Researcher: This site on a ChrR-like cupin domain-containing protein from Pseudomonadota mixes small hydrophobic patches and exposed loop backbone with charges of both signs. A nanobody has to cover the greasy parts while giving the polar groups partners.

Target: MTKYVMKNEREFKDDSAVGHAIPRAVLYDGMGFQTSVVRMYKGQDLGMHRHDSWVQVFVLSGRLHCSIEDRECGPGDYYCVEPGDEHREIGLEDNTDILLIKALPNIQYQVEPQPV

Starting nanobody: QVQLQESGGGLVQAGGSLRLSCAASGRTDSINLLGWFRQAPGKEREFVATVIYRSDSEVYADFVKGRFTLSRDNAKNMVYLQMNSLKPEDTAVYYCGADVENDPLLRVSDITYWGQGTQVTVSS

Computed backbone of the complex, before any changes:
Amino acid sequence: MTKYVMKNEREFKDDSAVGHAIPRAVLYDGMGFQTSVVRMYKGQDLGMHRHDSWVQVFVLSGRLHCSIEDRECGPGDYYCVEPGDEHREIGLEDNTDILLIKALPNIQYQVEPQPV
Amino acid sequence: QVQLQESGGGLVQAGGSLRLSCAASGRTDSINLLGWFRQAPGKEREFVATVIYRSDSEVYADFVKGRFTLSRDNAKNMVYLQMNSLKPEDTAVYYCGADVENDPLLRVSDITYWGQGTQVTVSS
Repeated sequence: MTKYVMKNEREFKDDSAVGHAIPRAVLYDGMGFQTSVVRMYKGQDLGMHRHDSWVQVFVLSGRLHCSIEDRECGPGDYYCVEPGDEHREIGLEDNTDILLIKALPNIQYQVEPQPV
Repeated sequence: QVQLQESGGGLVQAGGSLRLSCAASGRTDSINLLGWFRQAPGKEREFVATVIYRSDSEVYADFVKGRFTLSRDNAKNMVYLQMNSLKPEDTAVYYCGADVENDPLLRVSDITYWGQGTQVTVSS
């Protein structure tokens, strides 16, 4: 079934387990993937970390700094973090919105995908 | 498997103190997050304070600012929450929670392992 979350229908919720004030609107959660919009604030420092899963980031608004190659990313910029790669993000503006896509490592295609 | 056991809850007057303890057992070598969450009646479970082992850090919710102190004994896989200057608003079931993922965006709903909870009641 086609699923829409229009921009004005995003439901931001701050339920962080790690002490950051991280408003997040989940767009999709299923089939081994999660897609969300995460809102960072100016000076928010996510700290050096790494994921066991593949992560994609697309900047929707604002600006952030990523430690990988010491880059600033603004609207329209994209980066992907491979499982195990250490990185650190710092928000450079309030209302820095990113599209975050997280998937399980080593997702294998199945002949018949599992229902969600 | 990780098992978590809380202790130290009870009834205390406003302004008083309690110290909560959480013991982790089982496959504890994979734990990255170990800490405290609370749930008041009719509310969702919320973050209080956690140890993040891979970053060697402790993080706190804003509402506990200076009143609660997290400490740890890594050799025993224990975390402690010293709660001072308790208010009636702190009344809740306090849960120990643990997770293996190093994710700065980890949500309370993503936490894999929970203890049974310990009741903290602060009377006015």

Numbering runs sequentially along each chain, without an antibody scheme. Where do the two meet?

Modeller: All structures and outcomes here come from computation, not experiment. The binder's CDR3 makes most of the contacts, reaching from the target's Asp15–Ala17 loop to its Arg24, His49 and Lys102. Binder Leu33 in CDR1, Val59 in CDR2 and framework Phe37 and Phe47 rest against target Ala17 to Gly19.

Researcher: What does D103W+L105F+R107Y+I111F do?

Modeller: It ranks far worse than the start. In CDR3, Asp103 and Arg107 had salt bridges to target Lys102 and Asp29, while Leu105 lay against target Ile22 and Val38, and Ile111 against Ala17. Four aromatics may overcrowd the loop, but with no reliable pose, none can be singled out.

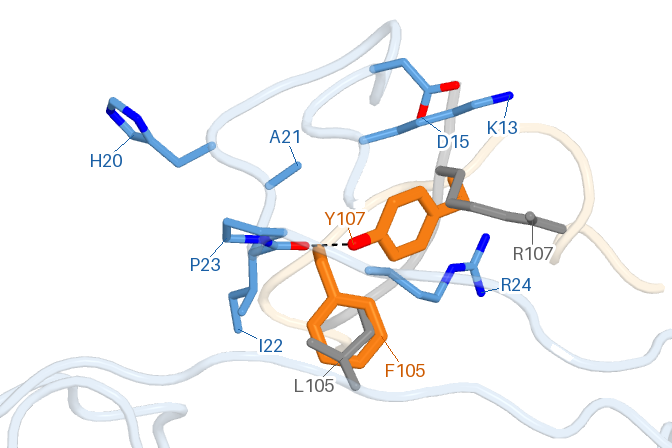
R107Y and L105F near target Asp15, Ile22 and Arg24, with old side chains gray, new ones orange and target residues blue. Only one of the repeated predictions is pictured each time, with dashes for its possible hydrogen bonds; only those that persist from model to model count as bonds in the text.

Researcher: And L33D+D103L+L105V+S109R?

Modeller: This also ranks far worse, and its placement is uncertain. Binder Leu33 becomes an acid beside the methyl group of target Ala17, and binder 103 can no longer pair with target Lys102. Either mismatch could matter, as could shortening Leu105 or enlarging Ser109.

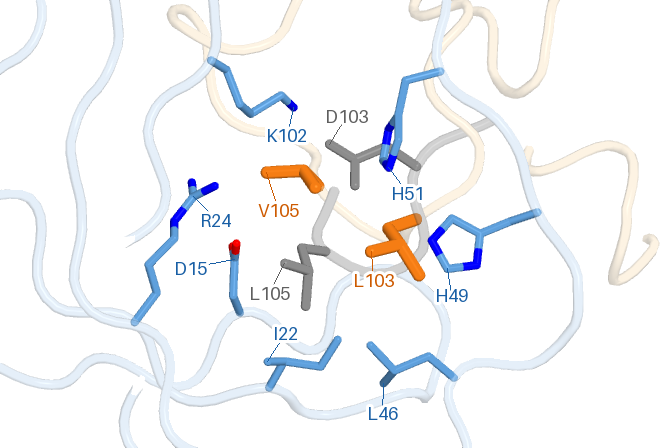
D103L and L105V with target Ile22, His51 and Lys102.

Researcher: How about T50S+P104L+L105I+S109G?

Modeller: The variant ranks far worse, with no dependable pose. Binder Thr50 and Ser109 only grazed the target, but Pro104 sat against target Leu46 and His49. Proline restricts the backbone and glycine frees it, so these edits may loosen CDR3.

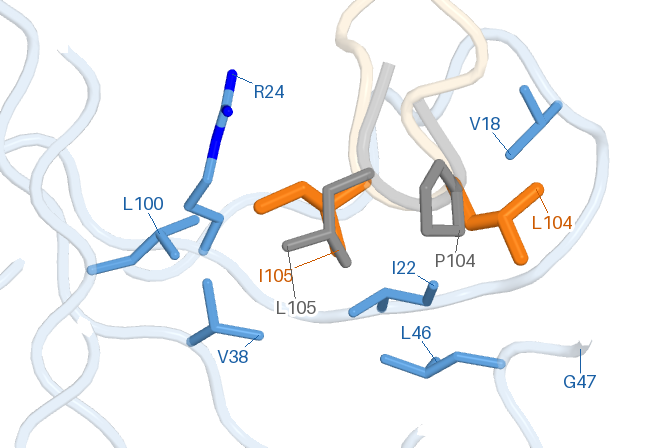
L105I and P104L among target Ile22, Val38 and Leu46.

Researcher: What happens with L33E+N102K?

Modeller: It ranks far worse and cannot be placed with confidence. Binder Leu33 touched target Ala17, and binder Asn102 lay against target His49. Both become charged, and plausibly neither finds a partner to offset the loss of surrounding water.

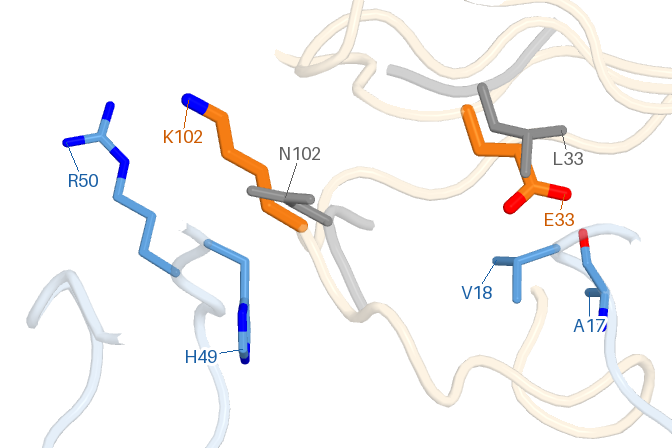
N102K and L33E beside target Ala17, Val18 and His49.

Researcher: And D103R+V108I?

Modeller: That pair ranks far worse, without a trustworthy pose. Arginine replaces the acid that faced target Lys102, so repulsion is a reasonable suspect. Binder Val108 bonded to target Asp15 through its backbone, which isoleucine could in principle still do.

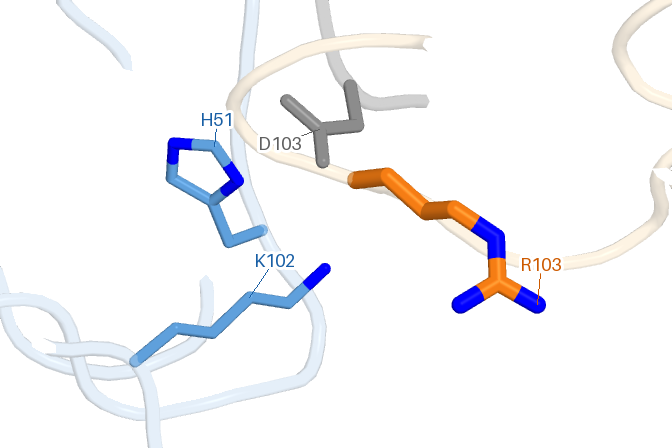
D103R, laid onto the earlier design's pose, with target His51 and Lys102.

Researcher: What about V59I+E101R+P104S+R107D?

Modeller: Again the variant ranks far worse, and no pose is convincing. The reversals at binder 101 and 107 put like charges where there were salt bridges to target Lys102 and Asp29. The proline goes too, and Val59 grows beside target Val18, so the cause is unresolved.

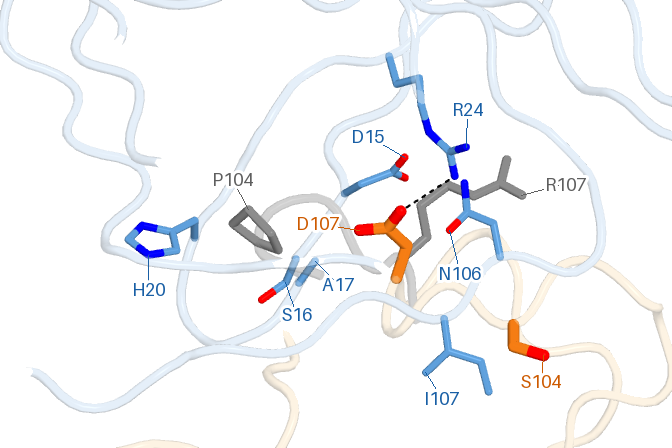
R107D and P104S with target Asp15, His20 and Arg24.

Researcher: How does N102R+P104W fare?

Modeller: It ranks far worse. Binder Asn102 and Pro104 both rested on target His49, and their much larger replacements may not fit there. No reliable pose is available to check that.

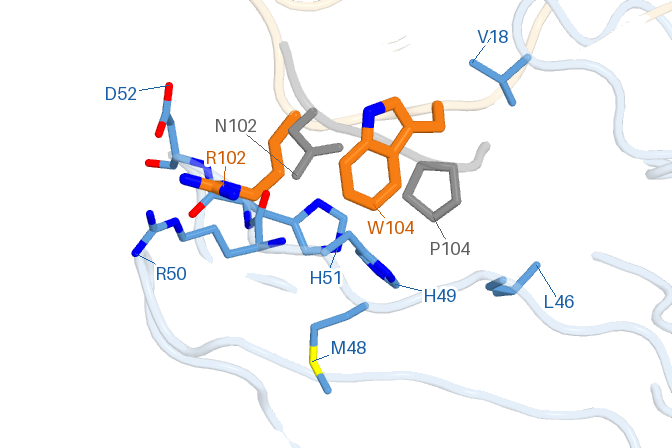
P104W and N102R, laid onto the earlier design's pose, near target Leu46, His49 and His51.

Researcher: And R107Y+I111L?

Modeller: This ranks better and becomes the current lead. Binder Arg107 paired with target Asp29 but sat close to the positive target Arg24. Tyrosine lies against target Asp15, Ile22 and Arg24 and hydrogen-bonds to the Ile22 backbone, so a neutral ring probably suits this spot. Binder Ser109 gains a hydrogen bond to Arg24, while Leu111 only brushes target Ala17 and Glu101 loses its bridge to target Lys102. R107Y also appeared in the aromatic variant, suggesting that its companions caused that drop.

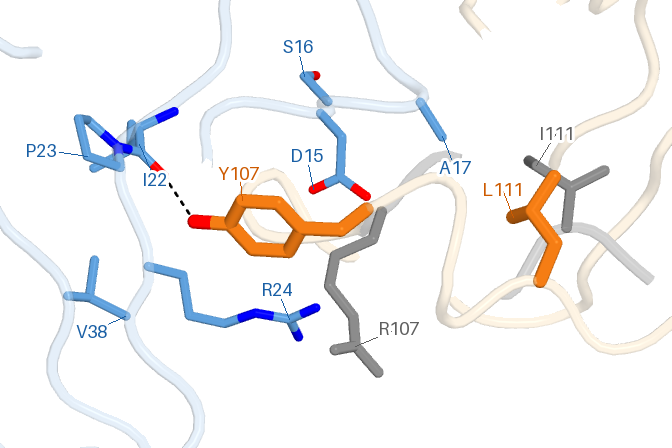
R107Y and I111L with target Asp15, Ala17, Ile22 and Arg24.

Researcher: On that lead, what does N102Y+D103N+L106M+V108I do?

Modeller: It ranks better, and all four edits carry forward. Binder Asn102 had only a faint contact with target His49 and Arg50, whereas tyrosine covers target Val18, as framework Phe47 now does too. That hydrophobic burial may help. Binder Asn103 stays against target His51 without the bridge to Lys102, so that bridge appears dispensable. Binder Met106 and Ile108 keep the backbone hydrogen bonds to target Ala17 and Asp15, and Thr50 adds one to Ala17. Finding V108I here also points to D103R as the likelier problem in their earlier pairing.

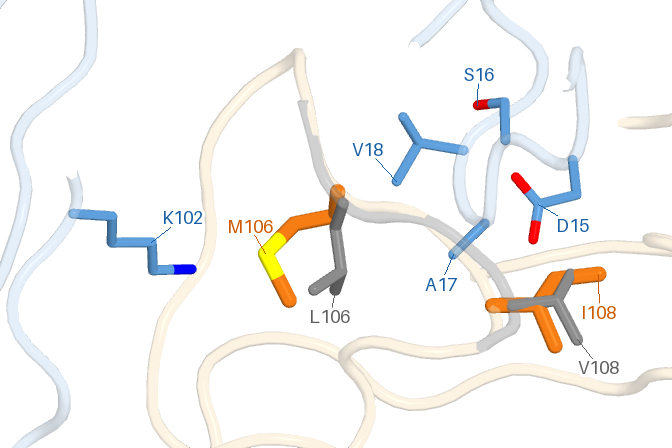
V108I and L106M along target Asp15, Ser16, Ala17 and Val18.

Researcher: What about I52D+Y53A+M106L+Y107R?

Modeller: This ranks far worse than the current lead. Binder 52 and 53 in CDR2 have no lasting target contact before or after, and Leu106 keeps its backbone bond. Binder Arg107 gains a salt bridge to target Asp15, but loses the Ile22 contacts and again sits near Arg24, whose bond to binder Ser109 disappears. That supports tyrosine at 107, without isolating it.

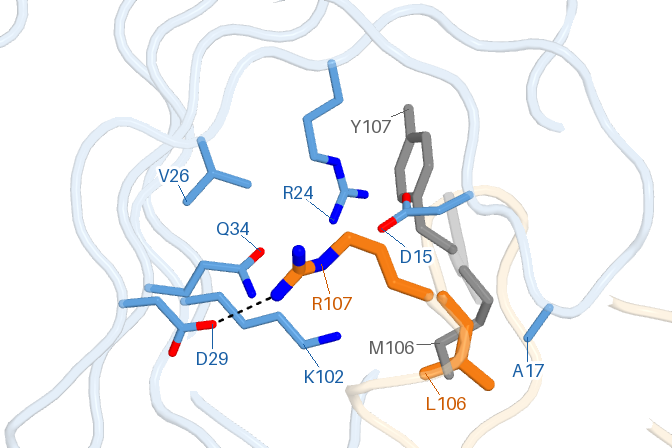
Y107R and M106L with target Asp15, Ala17, Arg24 and Asp29.

Researcher: And Y102R+I108P?

Modeller: The pair ranks far worse, with no credible pose. Binder 102 loses the ring that covered target Val18. Proline has no backbone NH, so at binder 108 it could disrupt the pairing with target Asp15.

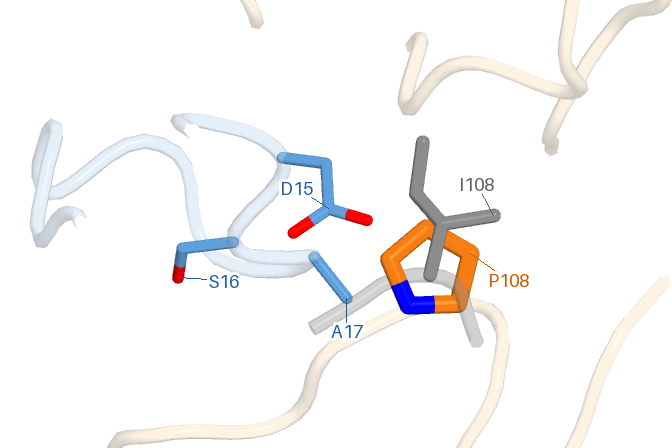
I108P beside target Asp15, Ser16 and Ala17.

Researcher: How does R54K+P104G+M106F+Y107M compare?

Modeller: It ranks far worse and has no settled placement. CDR2 position 54 stays positive near target Arg50, and binder 106 gets bulkier. Likelier costs are losing the proline against target Leu46 and His49, and the tyrosine hydroxyl that could bond to target Ile22.

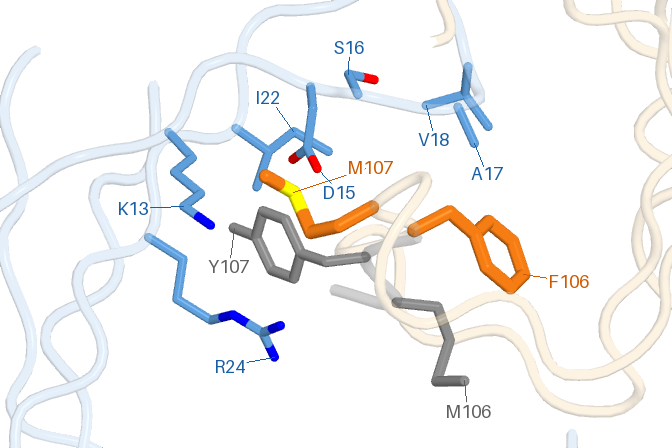
Y107M and M106F with target Asp15, Ala17, Ile22 and Arg24.

Researcher: What of R54H+P104A+I108D+S109D?

Modeller: This one ranks far worse, its pose too uncertain to read. Binder Ile108 lay against target Asp15 and Ala17, and Ser109 bonded to target Arg24. Two new acids near Asp15 may be repelled, although replacing Pro104 or Arg54 could also contribute.

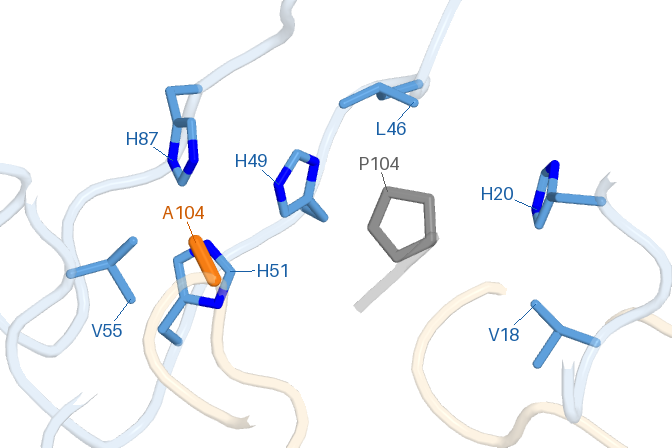
P104A, laid onto the earlier design's pose, with target His20, Leu46 and His49.

Researcher: And P104I+D110K?

Modeller: It ranks far worse, again without a dependable pose. In the current lead, binder Asp110 forms a salt bridge with target Arg24 and a hydrogen bond with Gln34. Lysine would be expected to repel that arginine, and isoleucine keeps proline's greasiness without its backbone constraint.

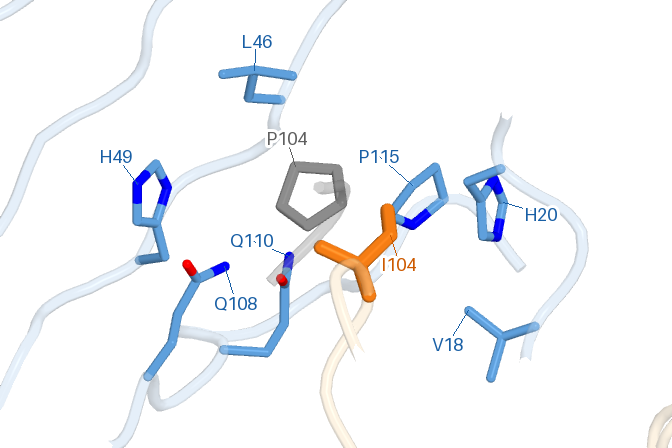
P104I with target His20, Leu46 and His49.

Researcher: What does R54F+Y102L+P104A+L105N give?

Modeller: The variant ranks far worse, and the binder shifts. Binder 102 leaves target Val18 for a backbone bond with target Gln108. Binder 104 moves from target Leu46 and His49 to Gln110, which Phe54 also grazes. Binder Asn105 keeps target Ile22 but loses Val38 and Leu46. The original nonpolar contacts may be what holds CDR3 in place.

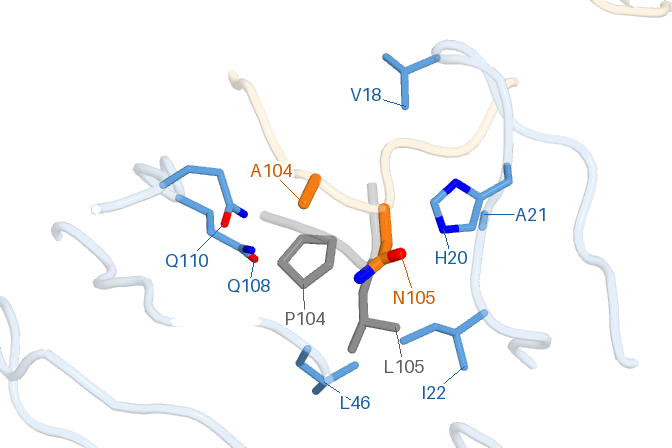
P104A and L105N with target Ile22, Leu46, Gln108 and Gln110.

Researcher: How about I52D+D56G+V100T+T112E?

Modeller: This ranks better and takes over as the current lead. Binder Thr112 had no consistent contact, whereas glutamate hydrogen-bonds to target Asn106. Binder Glu101 gains a bond to the backbone of target Asp52, despite their like charges, and Asn103 gains one to target His51. These may outweigh the packing lost by binder Leu105 on target Leu46 and Tyr107 on Ile22. Binder Thr100 only skims the target, as valine did, and 52 and 56 stay clear, so contacts don't explain their part.

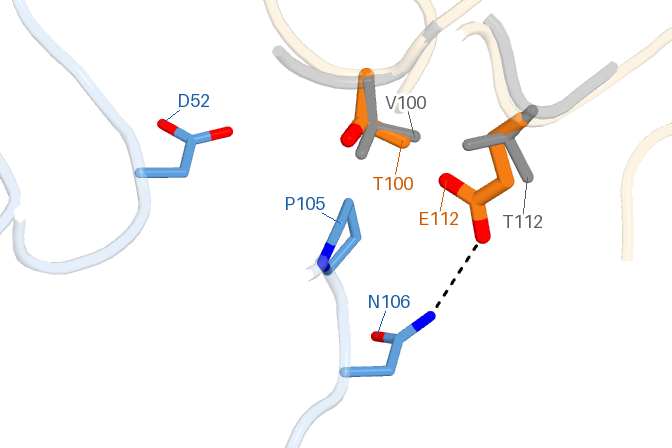
V100T and T112E near target Asp52, Pro105 and Asn106.

Researcher: And R54K+D110G?

Modeller: That ranks far worse than the current lead. Binder Lys54 sits near target Arg50 much as arginine did, but Gly110 gives up both the salt bridge to target Arg24 and the hydrogen bond to Gln34. D110G is therefore the likelier cause, even though it removes an acid near target Asp29.

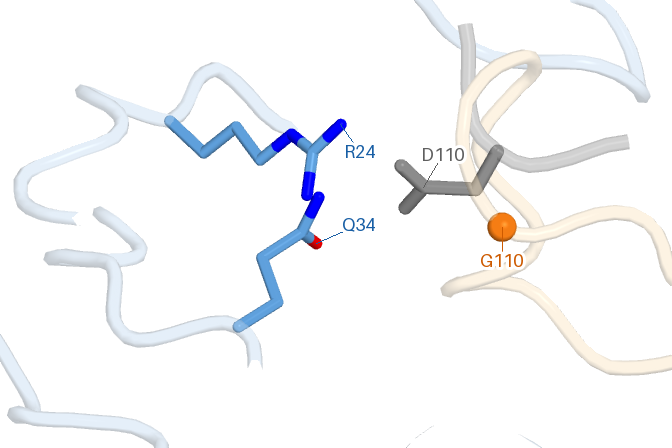
D110G with target Arg24 and Gln34.

Researcher: What happens with L33V+Y102R+L105I+S109P?

Modeller: It ranks far worse. Binder Arg102 leaves target Val18 and scarcely reaches His51, Ile105 trades target Ile22 for Leu46, and Pro109 loses serine's hydrogen bonds to target Asp15 and Arg24. Binder 33 is marginal either way. The combined losses probably explain the drop.

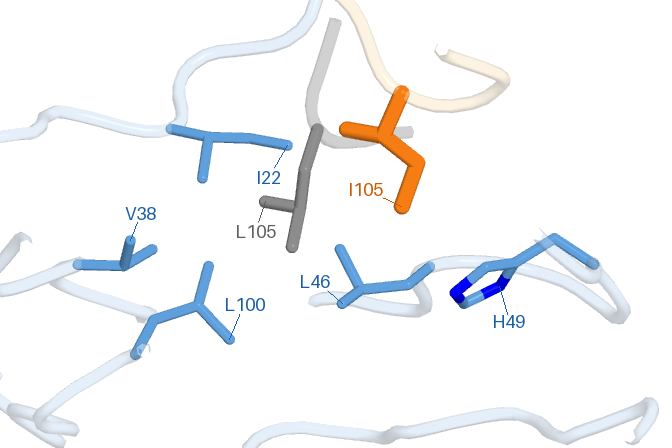
L105I among target Ile22, Val38 and Leu46.

Researcher: Which design is best overall?

Modeller: The one carrying R107Y+I111L, then N102Y+D103N+L106M+V108I, then I52D+D56G+V100T+T112E. It ranks far better than the start and has a confidently predicted interface, though real binding is untested.

Final sequence: QVQLQESGGGLVQAGGSLRLSCAASGRTDSINLLGWFRQAPGKEREFVATVDYRSGSEVYADFVKGRFTLSRDNAKNMVYLQMNSLKPEDTAVYYCGADTEYNPLMYISDLEYWGQGTQVTVSS

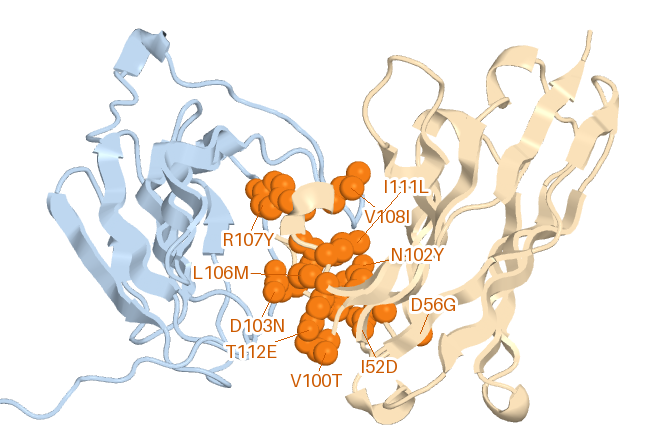
The whole final complex, target pale blue and binder pale orange, with side chains that differ from the start as orange spheres.

Researcher: So what does this target want from a binder?

Modeller: The predictions favor a CDR3 whose backbone at 106 and 108 pairs with target Ala17 and Asp15, with hydrophobic side chains at both. Binder Phe37, Phe47, Val59, Tyr102 and Leu111 cover target Ala17 and Val18. Around target Arg24, the favored set is a neutral aromatic at binder 107, a small hydroxyl at 109 and an acid at 110. Neutral, polar Asn103 suits target His51, and Glu112 reaches target Asn106.

They also favor keeping binder Pro104 against target Leu46 and His49, and Leu105 against Ile22. Every variant replacing either ranks far worse, though always alongside other edits. With the same caveat, they argue against positive charge at binder 102, 103 or 110, a return to arginine at 107, acids at 33 or 108, and proline at 108 or 109.